# Substitutions in a nanobody designed against CcmA

The target was the cell shape determination protein CcmA from Chitinophagaceae.

Target sequence: MFKFKLKGSENQSPAISTSFIGAGAVFTGNLECQGDIRIDGTIKGNVRCMSKIVLGPEGVIEGDVFTREADIMGRVDGRVWTNELLYMRNNATVNGDILASKLMIDPTASFNGQCKMGANIVDLNTGNLSLALNG

Starting nanobody, numbered sequentially along the chain: QVQLQESGGGLVQPGGSLRLSCAASGFTFSNLIMYWVRQAPEKGLEWVSVISDSGDFTYYADSVKGRFTVSRDNAKNTLYLQMNSLKPEDAAQYYCAKESTPSGFFGDVVRGQGTQVTVSS

In silico complex, binder last:
């Protein structure tokens, strides 16, 4: 029941507002929001949301996505990090790595990258960690 | 030149706490995902924790979840690991690591020399 954003500061509205980026809009820069956001336009930069992102079928994010939950119908060219569910719906495309606790992918969606699921990355690291820790 | 210097290790009894620090220089710390990695004797390297560039998103290995807290102070170019309720199996060399490029979660990393954590009764 409680999906809670961020800051309960008494000088800021605690109410969750839904933000919208309309089709045809092109934003360059990093986007941060505390409440839900629906994106139908193009973001050229990183998106950080402390609640839920819905990326519409025509939506595009060229950058990394950090969010609690994501419902992706459009395209992400970058990494996706969710603390809860990532749902790649319909013809969604993610070109980049995914770090998610739960992942749902429709049969028509496309994922091109590496995926680490759940909270424990040790099992994935047994073989891959030696390659990742050249340093 | 990239430098990562871990500190704060030591000897602690089971159930005790330690706070590790990692001073970073030679790169733009605030733009990069950071990692804590550990290696116990006769074991391979193990990812302990991952923290996003802003510090708002964190990820923990199941073995440490609920006991360890990763954080960062981007103004001080410092990464931290608060380790509570330490167990003998947490004894290891702990390394601070940065991603080599911001292109994936599972790519190459650059690590420091590490700091030793020993847990014994």
């Amino acid at each position: 029941m409680f999906k809670f954003k961020l800051k309960g500061s008494e000088n800021q509205s605690p109410a969750i507002s839904t933000s919208f980026i309309g089709a045809g809009a092109v934003f360059t820069g990093n986007l941060e929001c505390q409440g839900d956001i629906r994106i139908d336009g193009t973001i050229k930069g990183n998106v950080r949301c402390m609640s839920k992102i819905v990326l519409g079928p025509e939506g595009v994010i060229e950058g990394d996505v950090f969010t609690r939950e994501a419902d992706i119908m459009g395209r992400v060219d970058g990494r996706v990090w969710t603390n809860e569910l990532l749902y790649m719906r319909n013809n969604a495309t993610v070109n980049g790595d995914i770090l998610a606790s739960k992942l749902m992918i429709d049969p028509t969606a496309s994922f091109n990258g590496q995926c680490k699921m759940g909270a424990n990355i040790v099992d994935l690291n047994t073989g891959n960690l030696s390659l990742a820790l050249n340093g | 030149q990239v430098q990562l210097q871990e500190s704060g290790g030591g000897l602690v009894q089971p159930g005790g706490s330690l706070r590790l620090s990692c001073a970073a220089s030679g790169f733009t710390f605030s733009n990069l995902i950071m990692y804590w990695v550990r290696q116990a004797p006769e074991k391979g390297l193990e990812w302990v924790s991952v923290i996003s560039d802003s510090g708002d998103f964190t990820y923990y290995a199941d073995s440490v979840k609920g006991r360890f807290t990763v954080s960062r102070d981007n103004a001080k170019n410092t990464l931290y690991l608060q380790m509570n309720s330490l167990k003998p199996e947490d004894a290891a060399q702990y390394y601070c690591a940065k991603e080599s490029t911001p292109s994936g979660f599972f790519g190459d990393v650059v690590r420091g020399q590490g700091t030793q954590v020993t847990v014994s009764s």

All structures were predicted, and the binding outcomes were computed from their interfaces rather than measured.

## CDR2 positions 57 and 52

The first candidate had glycine in place of Phe57, whose ring lay against target Met50, Phe66, Thr67, Trp81 and Asn83. Against the starting design, this was predicted to leave the nanobody a far poorer binder. No reliable binding arrangement emerged, probably because glycine left this largely hydrophobic patch uncovered.

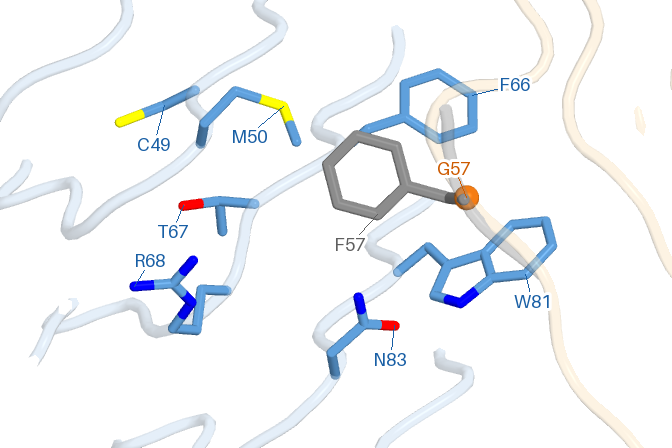
Glycine (orange) in place of Phe57 (gray), overlaid on the earlier pose, with target residues including Met50, Phe66 and Trp81 in blue. Dashes in these pictures mark polar contacts in a single prediction; the text goes by what most predictions agree on, which may be fewer bonds.

The next candidate had tyrosine in place of the same Phe57 and methionine in place of Gly107, a CDR3 residue without consistent target contact. Relative to the starting design, the pair greatly weakened the predicted association. The complex could not be modelled with confidence. The added hydroxyl may have suited the patch poorly, but neither substitution was tested alone.

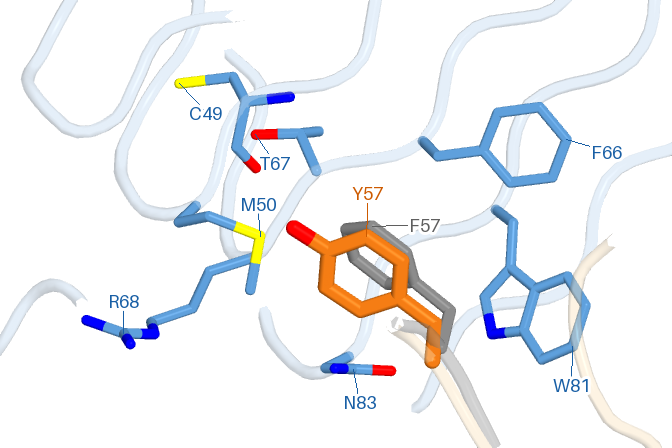
Tyrosine in place of Phe57, overlaid on the earlier pose near target Met50, Phe66 and Trp81.

Tyrosine in place of Phe57 was then paired with alanine in place of Val109, which also lacked a steady target partner. This variant was a much weaker predicted binder than the starting design, and its placement was uncertain. The shared tyrosine was the simplest explanation for both losses, though an unproven one.

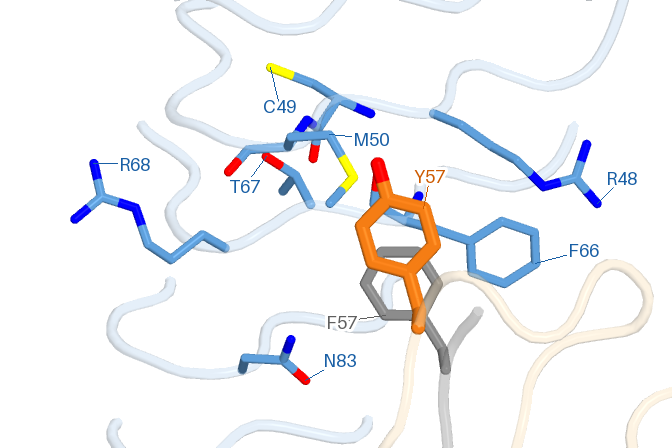
Tyrosine in place of Phe57, near target Met50, Phe66 and Thr67.

Another candidate combined alanine in place of Val109 with asparagine in place of Ser52, which rested against target Phe66. With these substitutions, predicted affinity fell sharply. No dependable pose was found. Asparagine may have crowded the target ring, although the alanine could also have contributed.

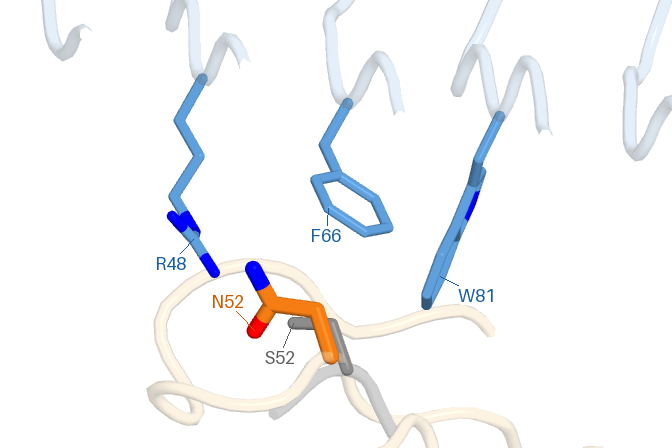
Asparagine in place of Ser52, near target Arg48, Phe66 and Trp81.

## Around target Phe66, Arg79 and Trp81

Methionine in place of Phe105 came with tyrosine in place of Val109. In CDR3, Phe105 had contacted target Arg79 to Trp81 and Asp97 to Leu99, with a backbone hydrogen bond to Asp97. In this variant, the nanobody's modelled hold on the target was far weaker. The new contacts were unresolved. A flexible methionine plausibly covered the two target strands less well than a flat ring, but its effect could not be separated from the tyrosine's.

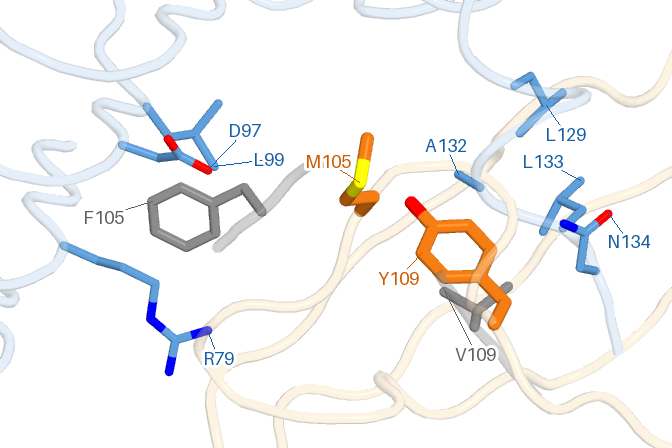
Methionine in place of Phe105 and tyrosine in place of Val109, overlaid on the earlier pose near target Arg79, Asp97, Leu99 and Leu129.

Tryptophan in place of Ile33 altered a CDR1 residue that touched target Phe66 and Trp81. The computed comparison gave a large advantage to the starting design. The variant had no well-defined pose, suggesting that the indole was too bulky beside the two target rings.

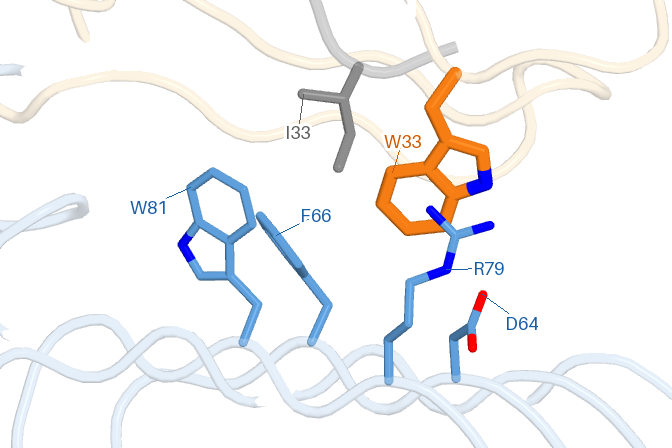
Tryptophan in place of Ile33, near target Asp64, Phe66, Arg79 and Trp81.

Arginine in place of Val50 changed a CDR2 contact with target Trp81. Against the starting design, it was predicted to make a much poorer binder. No trustworthy complex resulted, possibly because a long, charged side chain was costly to bury there.

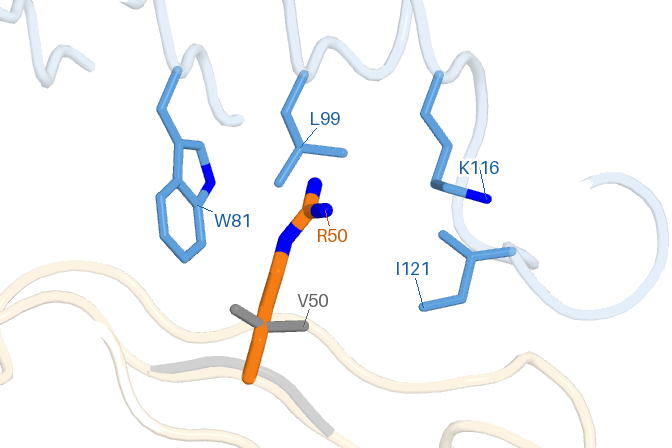
Arginine in place of Val50, overlaid on the earlier pose near target Trp81, Leu99, Lys116 and Ile121.

Two CDR3 substitutions followed: alanine in place of Glu99, which formed a salt bridge with target Arg79, and glycine in place of Asp108, which had no stable target contact. Together they weakened the predicted association. The binding geometry was uncertain. Loss of the salt bridge was a likely cause, though glycine might also have loosened the loop.

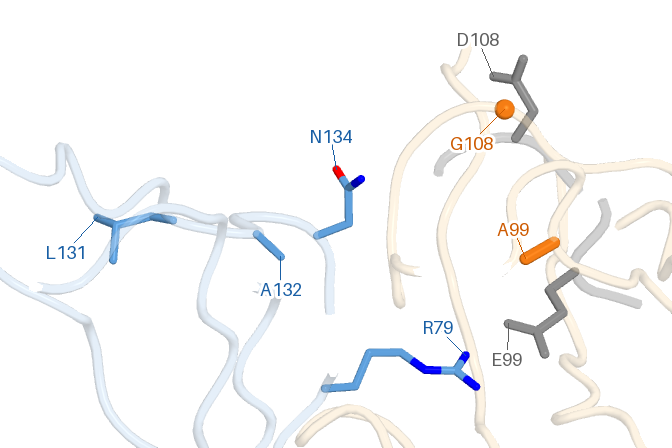
Alanine in place of Glu99 and glycine in place of Asp108, with target Arg79, Leu131 and Ala132.

Valine in place of Ser52, the neighbour of target Phe66, was combined with phenylalanine in place of Val109. This variant was a weaker predicted binder than the starting design and could not be placed reliably. Both replacements for Ser52 were larger than serine, hinting at limited room, but neither was examined alone.

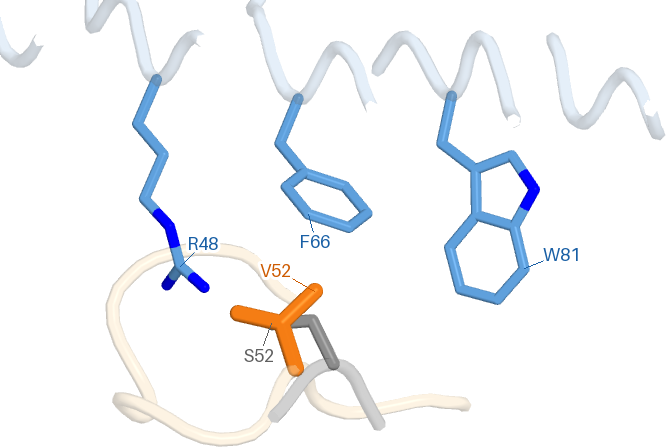
Valine in place of Ser52, near target Arg48, Phe66 and Trp81.

Tyrosine in place of Ile33 again changed the contact with target Phe66 and Trp81. Predicted affinity fell steeply, and the starting sequence remained the best design so far. As with tryptophan, no convincing pose emerged, consistent with a site suited to a compact aliphatic side chain.

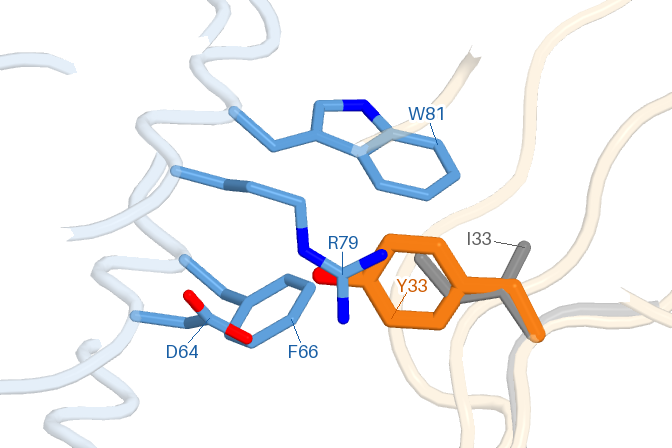
Tyrosine in place of Ile33, overlaid on the earlier pose near target Phe66, Arg79 and Trp81.

## The charged edge and CDR3

The next candidate had lysine in place of Ser54 and threonine in place of Ser103. Ser54 had only grazed target Arg48, as Ser103 had target Arg79 and Asp97. The nanobody's predicted hold was stronger, and both substitutions were carried forward. Lys54 formed a salt bridge with target Glu32 and lay along target Arg48, which gained its own salt bridge to nanobody Asp56. Thr103 made only marginal contact with target Arg79. The new charge pairs were the likelier explanation, although the substitutions were not separated.

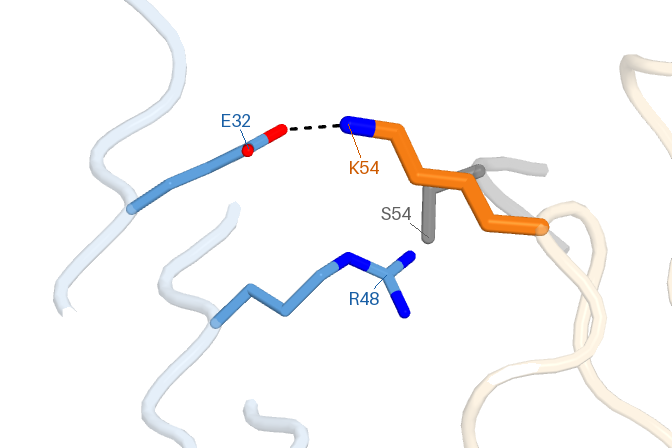
Lysine in place of Ser54, with target Glu32 and Arg48.

Alanine in place of Gly107 added a methyl group at a position without steady target contact. Against the best design so far, the computed advantage went to the variant, and alanine was retained. Ala107 merely brushed target Leu124, so contacts did not readily explain the gain. Reduced loop flexibility was one possibility.

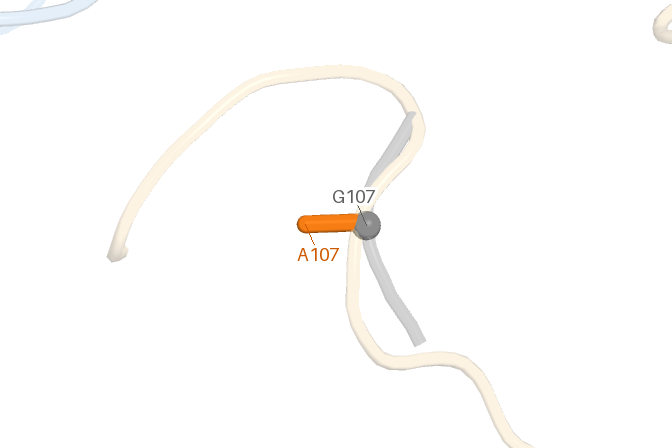
Alanine in place of Gly107, with no target residue near enough to be drawn.

Leucine in place of Val109 lengthened a side chain that by now lightly touched target Asn128, Leu129 and Ser130. Against the best design so far, it was predicted to make a better binder and was kept. Leu109 rested on target Leu129 and formed main-chain hydrogen bonds with target Asn128 and Ser130. Framework Val37, Leu45 and Trp47 gained contacts with target Leu129, Asn125 and Gly118, respectively, while nanobody Phe57 lost target Asn83. Leucine's longer reach probably helped settle the target's C-terminal segment against the nanobody.

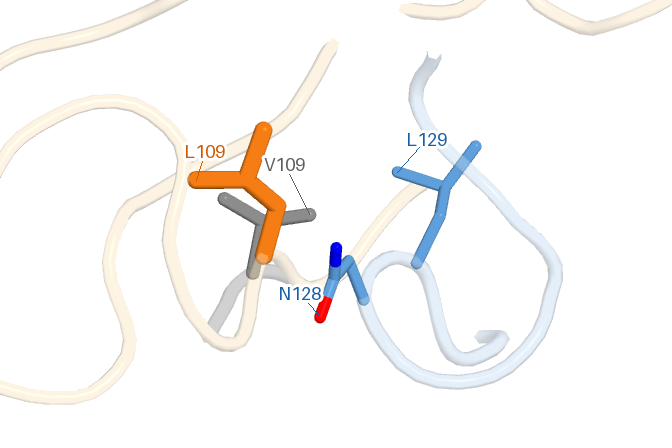
Leucine in place of Val109, with target Asn128 and Leu129.

## CDR2 beside target Trp81 and Leu99

Arginine in place of Tyr59 replaced a residue that contacted target Leu99 and Ser101 and hydrogen-bonded to the backbone of target Ala100 and Ser101. Relative to the best design so far, it did not appreciably alter the predicted association and was not adopted. Arg59 lay against target Trp81 and Leu99, and nanobody Val37 lost contact with target Leu124. Packing by the long arginine side chain may have offset the missing hydrogen bonds.

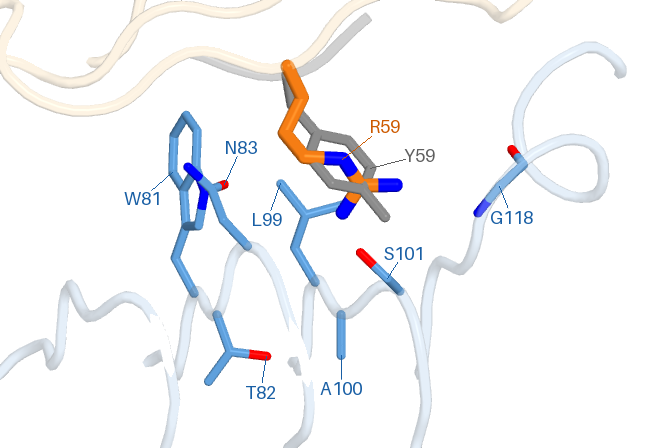
Arginine in place of Tyr59, near target Trp81, Leu99, Ala100 and Ser101.

Isoleucine in place of Phe57 changed the residue covering target Met50, Phe66, Thr67 and Trp81. This variant was a far weaker predicted binder than the best design so far. Ile57 reached only target Phe66 and Trp81. Nanobody Leu45 also lost target Asn125, and nanobody Phe105 lost a backbone hydrogen bond to target Lys116. Hydrophobicity alone was apparently insufficient without the ring's breadth.

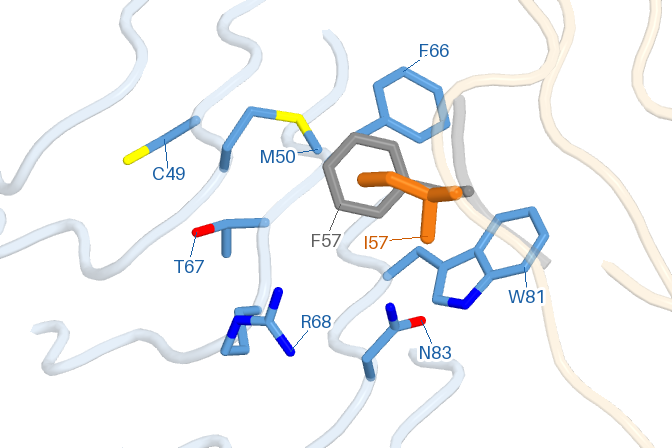
Isoleucine in place of Phe57, near target Met50, Phe66, Thr67 and Trp81.

Isoleucine in place of Thr58 altered a residue in glancing contact with target Trp81 and Asn83. Predicted affinity stayed about where it was, and threonine was kept. Ile58 touched the same residues just as lightly, though nanobody Tyr59 gained a hydrogen bond to the backbone of target Thr82. The position was probably too peripheral to matter much.

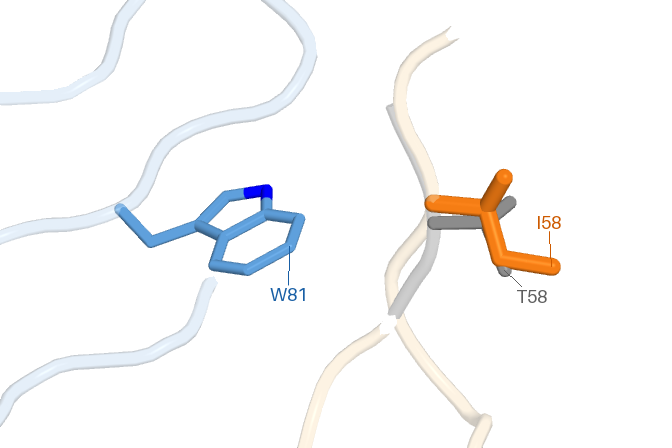
Isoleucine in place of Thr58, with target Trp81.

Isoleucine in place of Val50 enlarged a side chain resting on target Trp81. The modelled hold on the target was essentially unchanged, so valine stayed. Ile50 reached target Leu99 as well as Trp81. Nanobody Asp56 and Asp62 gained contacts with target Met50 and Ala119, respectively, while nanobody Trp47 lost target Gly118. The site seemed to tolerate a little extra nonpolar bulk, unlike the length and charge of arginine.

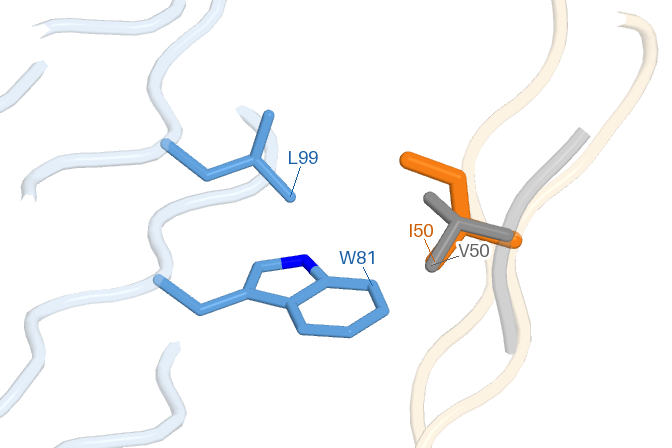
Isoleucine in place of Val50, with target Trp81 and Leu99.

## The whole interface

The best design overall carried Lys54, Thr103, Ala107 and Leu109. It was predicted to bind far better than the starting design, and its interface was modelled with confidence.

Final sequence: QVQLQESGGGLVQPGGSLRLSCAASGFTFSNLIMYWVRQAPEKGLEWVSVISDKGDFTYYADSVKGRFTVSRDNAKNTLYLQMNSLKPEDAAQYYCAKESTPTGFFADLVRGQGTQVTVSS

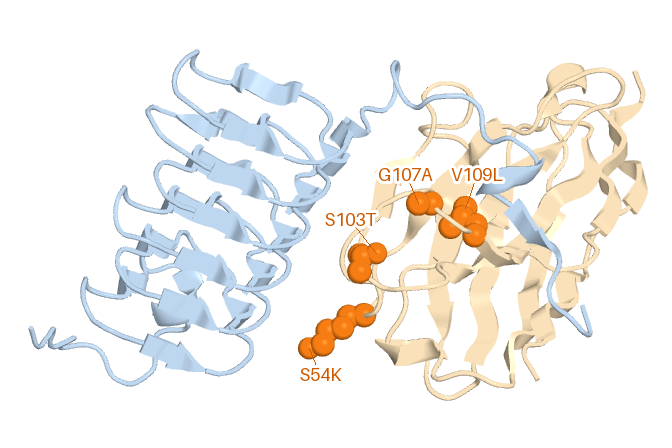
The final complex, with the target pale blue, the nanobody pale orange and side chains differing from the start as orange spheres.

The predictions favored a hydrophobic core around target Phe66, Trp81 and Leu99. On the nanobody, this meant phenylalanine at 57 and compact aliphatic residues at 33 and 50, with paired substitutions giving less direct support for Phe105 and a small Ser52. Around the core, the favored design matched charges: Glu99 with target Arg79, Asp53 and Asp56 with target Arg48, and Lys54 with target Glu32. Alanine at 107 and leucine at 109 were preferred beside the target's C-terminal segment, while position 58 tolerated isoleucine and position 59 arginine.

The predictions argued against large aromatic residues at 33, arginine at 50, and glycine, isoleucine or probably tyrosine in place of Phe57.